# Reading a nanobody interface with the nitrite reductase small subunit

The target is the small subunit of nitrite reductase (NADH) from Mycobacteriaceae: MTLLNDVKTWTTACRYDFLIPNRGVGVLLPDGAQAALFRLDDGTVHAVGNIDPFSGAAVMSRGIVGDRGGRATVQSPIKKQAFALDDGTCLDDPDHSLPVYETRITPDGEVQLAS

The starting binder is a nanobody: QVQLQESGGGLVMTGGSLRLSCAVSGRISDDYIMAWFRQAPGKEREFVSGMFLEDSSTYSADSVKDRFTISRDKTKNTVYLQMNSLKPEDTAVYYCAAGRENPGHPEGSVSNYDYWGQGTQVTVSS

Modelled complex:
Amino acid sequence: MTLLNDVKTWTTACRYDFLIPNRGVGVLLPDGAQAALFRLDDGTVHAVGNIDPFSGAAVMSRGIVGDRGGRATVQSPIKKQAFALDDGTCLDDPDHSLPVYETRITPDGEVQLAS
Amino acid sequence: QVQLQESGGGLVMTGGSLRLSCAVSGRISDDYIMAWFRQAPGKEREFVSGMFLEDSSTYSADSVKDRFTISRDKTKNTVYLQMNSLKPEDTAVYYCAAGRENPGHPEGSVSNYDYWGQGTQVTVSS
């Protein structure tokens, strides 16, 4: 096999109906990375890295969902910094961010993440 | 502006086959899903089959998954529905639809689709 082009890999995380609004779930991706997946009140899903960069702990899926300035956020349950779910930026310290994973919902009701 | 135009409907005997075409005019980006829906008289419009354009992955309703296949010809900007082993229950108006991927709702919901064709009639006789 020759070199492959860069290709997104879509991984099924769970059923959409499994997600409880404003509660996160942890997702293990094929490359070993750990994501935190959230369903918001408006029904949208978002995925960010599960590792809190301030503590080093894989805890963002247990974070508190909120809103800051019209942007949906997740606040670390340990260190309290808030991260925007749309781009992963730490709103309390712009030098830190979470990786962001694309999401989609299949017609048969599965949530998938791209990595 | 995107416009969708279906063709290929008609009358066919039970057990027969048809291929529907959906010609797409205008630009649709790869973050779209293309889908076929159908509506029988007196019934709600229902999802039949869909394709995420980004990776060409496909999904079909359980009632048709072994008989219908969605496909795409990128060079002709056309999406197809190959319908095999047709049954009288498949009689309906078939619609082509396009929508952006929407993380808020499963992509099989009619509310996820912004563009619709006018439909093509498929009638399966005994």

The site centers on the target's T103–T106 strand and the P107–D108 loop, with K8, Y16 and D42–T44 nearby. Numbering runs sequentially along each chain, without an antibody scheme, and all mutations are in the binder. Structures and outcomes alike are model predictions, so experiments might show something different.

## Round 1: H105R

Imagine the starting design with only H105R changed: how would its affinity compare?

Predicted affinity is higher, and this becomes the best design so far. Both histidine and arginine at this CDR3 position merely graze target I105, so the contacts do not explain the gain.

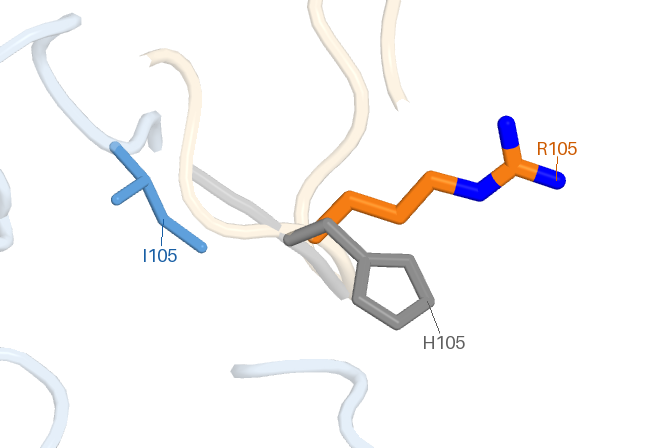
H105R beside target I105, with the old side chain gray, the new one orange and target residues blue. Each close-up shows one of several predicted models, with close polar atoms joined by dashes; the text goes by what most predictions agree on, which may be fewer bonds.

## Round 2: P103Y/R105Q

Does P103Y/R105Q reduce affinity for the target?

Yes, predicted affinity falls, and the pair is dropped. In CDR3, position 103 trades a faint touch on target I105 for contact with target T44, while Q105 loses even the arginine's slight contact. Either mutation could be responsible.

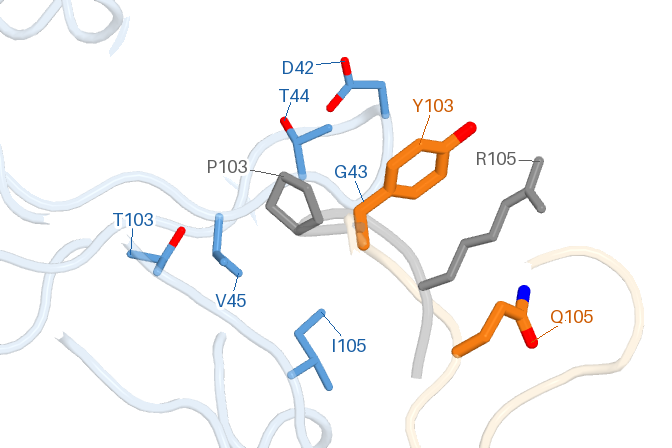
P103Y/R105Q with target D42–V45, T103 and I105.

## Round 3: F52L

What effect does F52L have on affinity?

Computed affinity decreases sharply, so phenylalanine stays. F52, in CDR2, lies against target R104, T106 and P107, whereas the leucine variant cannot be placed reliably. A flat aromatic ring probably covers this stretch better than a smaller, branched side chain.

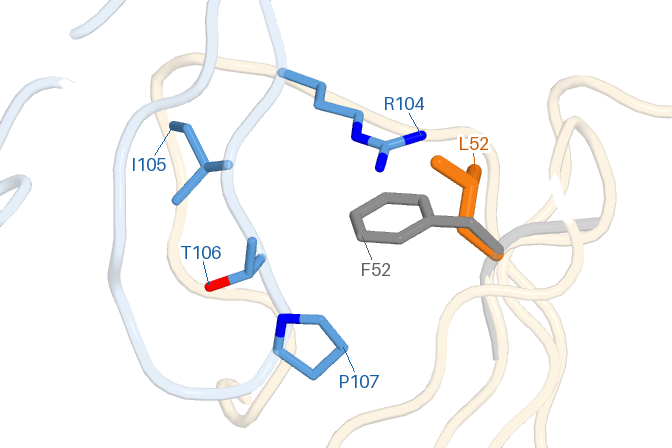
F52L laid onto the earlier design's pose, with target R104–P107.

## Round 4: P103Y/P106Y

Could P103Y/P106Y give the binder a tighter hold?

No, the modelled hold is looser, and neither mutation is kept. CDR3 position 106 moves from target Y16 to target I105 and G109, and binder E101 gains contact with target R104. Y103, however, finds no lasting partner. P103Y appears in both weaker pairs, which casts suspicion on it without isolating it.

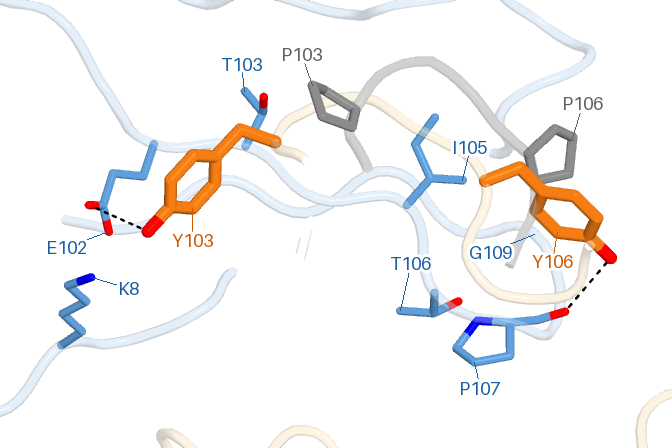
P103Y/P106Y with target K8, E102, T103, I105–P107 and G109.

## Round 5: F52W/E107T

Is the F52W/E107T variant predicted to bind more strongly?

No, it is predicted to bind more weakly and is set aside. W52 keeps target R104 and P107 but loses T106. In CDR3, T107 replaces glancing contacts with hydrogen bonds to the backbone of target I105 and T106. Yet the pose shifts, breaking binder D55's salt bridge to target R104 and binder Y59's hydrogen bond to target Q112. The bulkier ring may force this shift, though threonine could contribute.

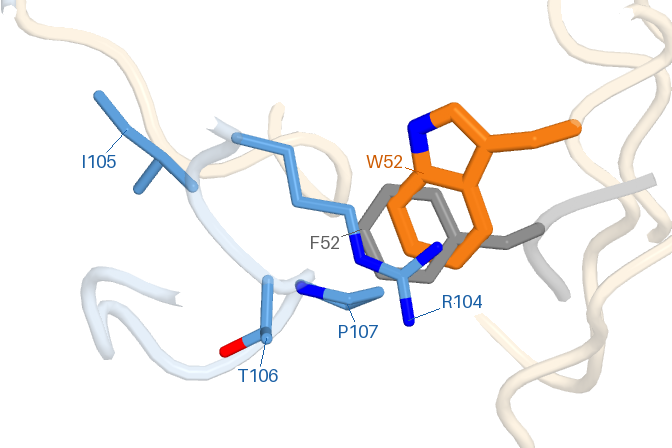
F52W with target R104–P107.

## Round 6: I33V/G99R

Does the I33V/G99R variant retain less affinity than the best design so far?

No, it is predicted to hold far more, and both mutations carry forward. In CDR1, V33 sits against target P107, which isoleucine only brushed. In CDR3, R99 hydrogen-bonds to the backbone of target I105 and T106, where glycine had no stable contact. Arginine's long, donor-rich side chain suits exposed backbone carbonyls. Binder F52 and E101 also engage target I105, although binder S57 loses its hydrogen bond to target R104.

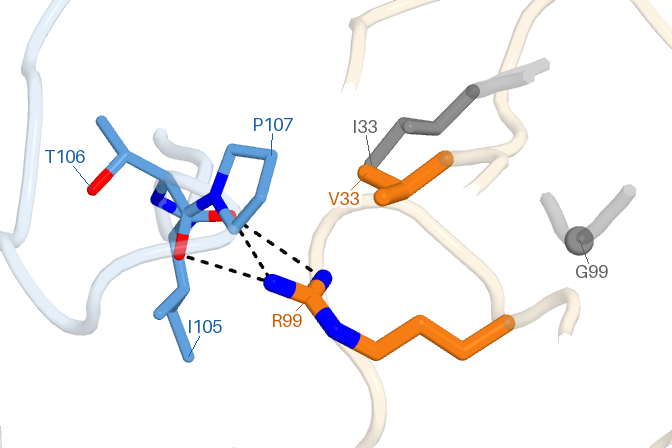
I33V/G99R with target I105, T106 and P107.

## Round 7: G50P/D55E

Suppose the best design so far takes on G50P/D55E: how would its affinity compare?

Predicted affinity is much lower, and both CDR2 mutations are discarded. G50 lightly touches target P107 and D55 forms a salt bridge with target R104, but the variant has no dependable placement. Proline may distort the backbone, or the longer acid may fit poorly.

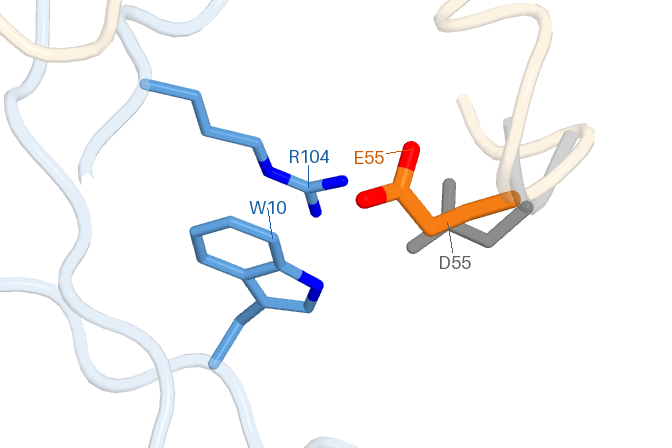
D55E laid onto the earlier design's pose, with target W10 and R104.

## Round 8: R99V

Does R99V reduce the binder's affinity?

Yes, the prediction drops steeply, so arginine remains. Valine cannot make the side-chain hydrogen bonds to the backbone of target I105 and T106. Binder Y59 also loses contact with target D108, and binder E101 with target R104. This single mutation suggests that R99 supplies much of the gain in round 6.

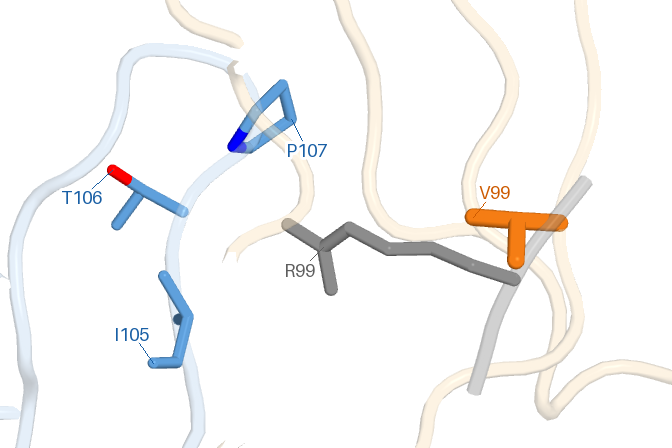
R99V with target I105, T106 and P107.

## Round 9: F52D/E101T

How does F52D/E101T affect affinity?

Modelled affinity decreases greatly, and the pair is rejected. No trustworthy pose emerges. The mutations remove the ring covering target R104–P107 and the CDR3 glutamate resting against target R104. Any relief from separating binder E101 and the like-charged target E102 seems insufficient.

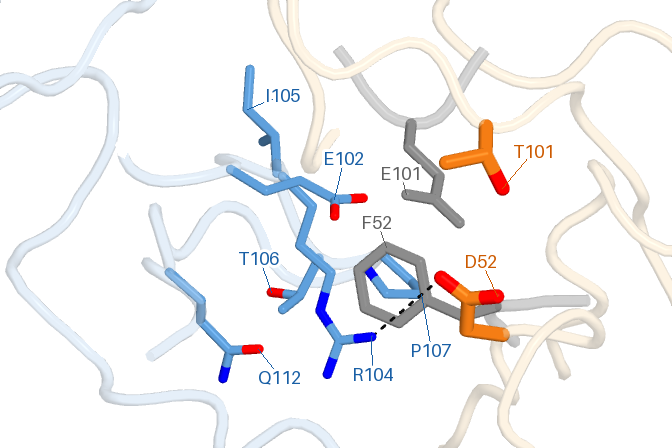
F52D/E101T with target E102, R104–P107 and Q112.

## Round 10: P106Y/S109I

Could P106Y/S109I tighten the hold on the target?

Yes, the predicted hold is tighter, making this the best design so far. In CDR3, proline only skimmed target R39, D42 and G43. Y106 lies against target Y16 and I105 and forms a backbone hydrogen bond with target G43, helped perhaps by the amide hydrogen that proline lacks. I109 reaches target D108, where serine had no regular partner. Binder E54 gains a salt bridge to target R104, and binder R105 meets target D42.

P106Y also appears in round 4, so its value may depend on the surrounding sequence.

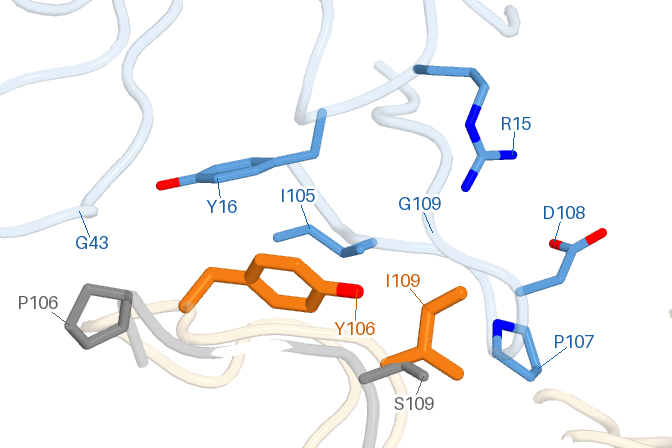
P106Y/S109I, with the old binder laid onto the new pose beside target R15, Y16, G43, I105 and P107–G109.

## Round 11: F52H

Is the F52H variant expected to bind more strongly?

No, it is predicted to bind far more weakly and is not kept. Histidine still meets target R104, T106 and P107 but loses I105. Binder E101 and P103 also lose their links to target I105, and binder E54 its salt bridge to target R104. A smaller, more polar ring seems unable to support this arrangement.

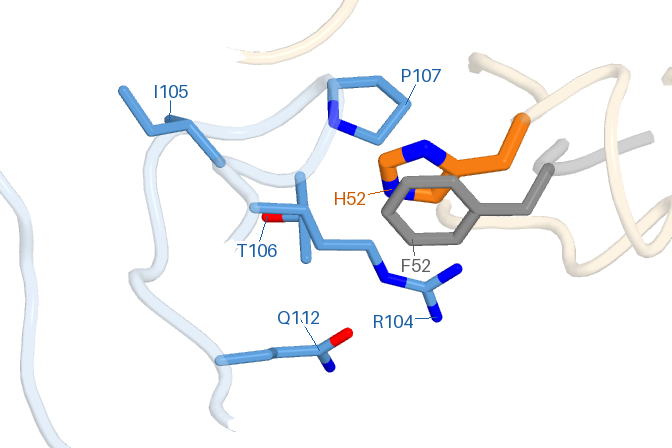
F52H with target R104–P107 and Q112.

## Round 12: G104L/I109R

Does the G104L/I109R variant retain less affinity?

Yes, it retains less in the prediction and is dropped. Leucine at CDR3 position 104 stays as peripheral as glycine, near target T44. R109 gives up the contact with target D108 and approaches target R15, where the positive charges may repel. Binder R105 also leaves target D42. Neither mutation is tested alone.

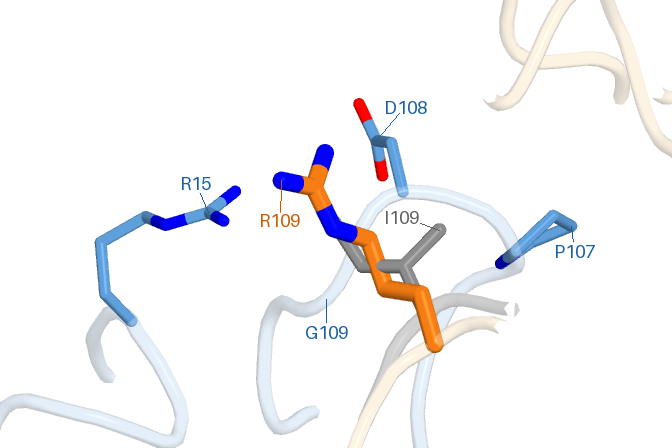
I109R with target R15 and P107–G109.

## Round 13: F52N

Imagine changing only F52N: how would affinity compare?

Computed affinity is far lower, so F52 stays. The variant finds no convincing position on the target. A small polar amide probably cannot replace the broad nonpolar face lying across target R104–P107.

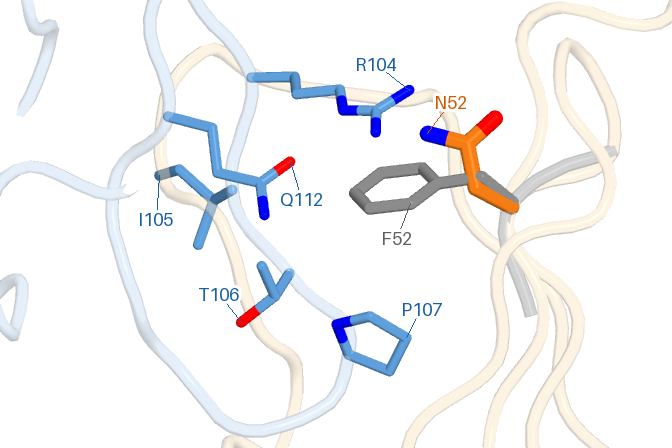
F52N laid onto the earlier design's pose, with target R104–P107 and Q112.

## Round 14: E101L/Y106P

Does E101L/Y106P reduce affinity?

Yes, a reduction is predicted, and both mutations are left behind. L101 preserves the backbone hydrogen bond with target I105 but loses glutamate's salt bridge to target R104. P106 exchanges tyrosine's contacts with target Y16, I105 and G43 for a backbone hydrogen bond to target R39. Binder E54's bridge to target R104 also breaks. Either position could account for the decline.

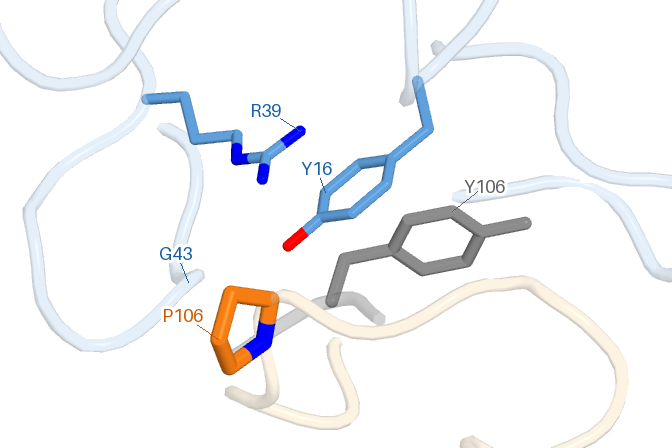
Y106P, with the old binder laid onto the new pose beside target Y16, R39 and G43.

## Round 15: R105Q/I109S

What does R105Q/I109S do to affinity?

Predicted affinity decreases, so R105 and I109 remain. Q105 forms a backbone hydrogen bond with target D42 but lacks a positive charge to complement that acid. S109 leaves target D108 and just grazes target P107, while binder E54 loses its bridge to target R104. The two effects cannot be separated.

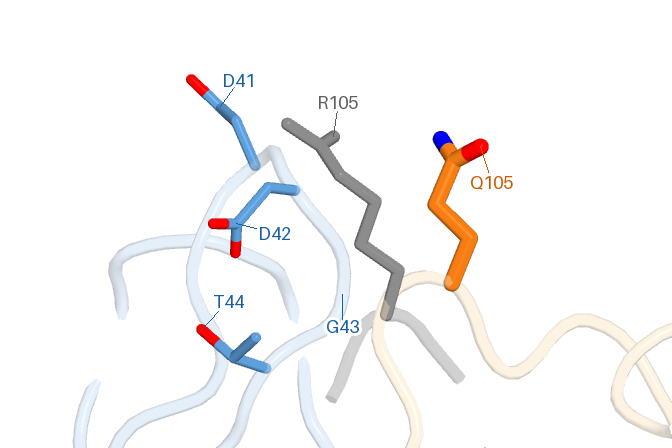
R105Q with target D41–T44.

## Round 16: F52D/Y59N

Could F52D/Y59N give a tighter hold?

No, the modelled hold is far looser, with no credible pose, and the pair is discarded. Both CDR2 rings rest on target T106 and P107, and Y59 also hydrogen-bonds to target Q112. Short polar replacements probably leave this surface uncovered. Since other changes at position 52 are very damaging alone, the cost of Y59N is unknown.

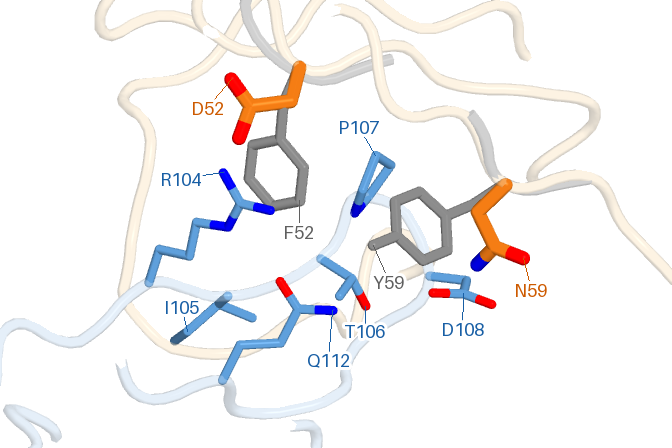
F52D/Y59N laid onto the earlier design's pose, with target R104–D108 and Q112.

## What does this target want from a binder?

The best design overall comes from round 10. It carries I33V/G99R/H105R/P106Y/S109I and is predicted to bind far better than the start: QVQLQESGGGLVMTGGSLRLSCAVSGRISDDYVMAWFRQAPGKEREFVSGMFLEDSSTYSADSVKDRFTISRDKTKNTVYLQMNSLKPEDTAVYYCAARRENPGRYEGIVSNYDYWGQGTQVTVSS

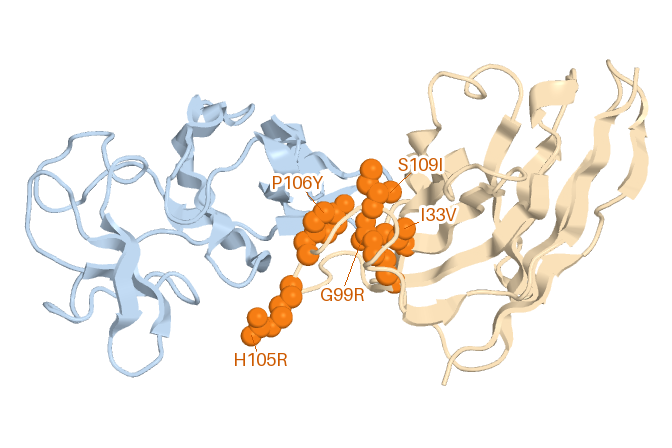
The final complex, with the target pale blue, the binder pale orange and side chains that differ from the start as orange spheres.

The predictions favor a binder that covers target R104–P107 and hydrogen-bonds to its backbone. The clearest preferences are phenylalanine at binder position 52, for a nonpolar ring of the right size, and arginine at 99, to reach the backbone of target I105 and T106. Arginine is also favored over histidine at binder position 105.

Other preferences rest on paired mutations or modelled contacts. Binder V33, F47 and Y59 surround target P107 with nonpolar surface, while the acids E54, D55 and E101 complement target R104. Binder Y106 offers a ring to target Y16 and I105, and binder I109 rests against target D108.

The predictions argue most strongly against replacing binder F52 or R99. More tentatively, they disfavor proline at binder position 50, tyrosine at 103, a positive charge near target R15, and loss of the salt bridges to target R104.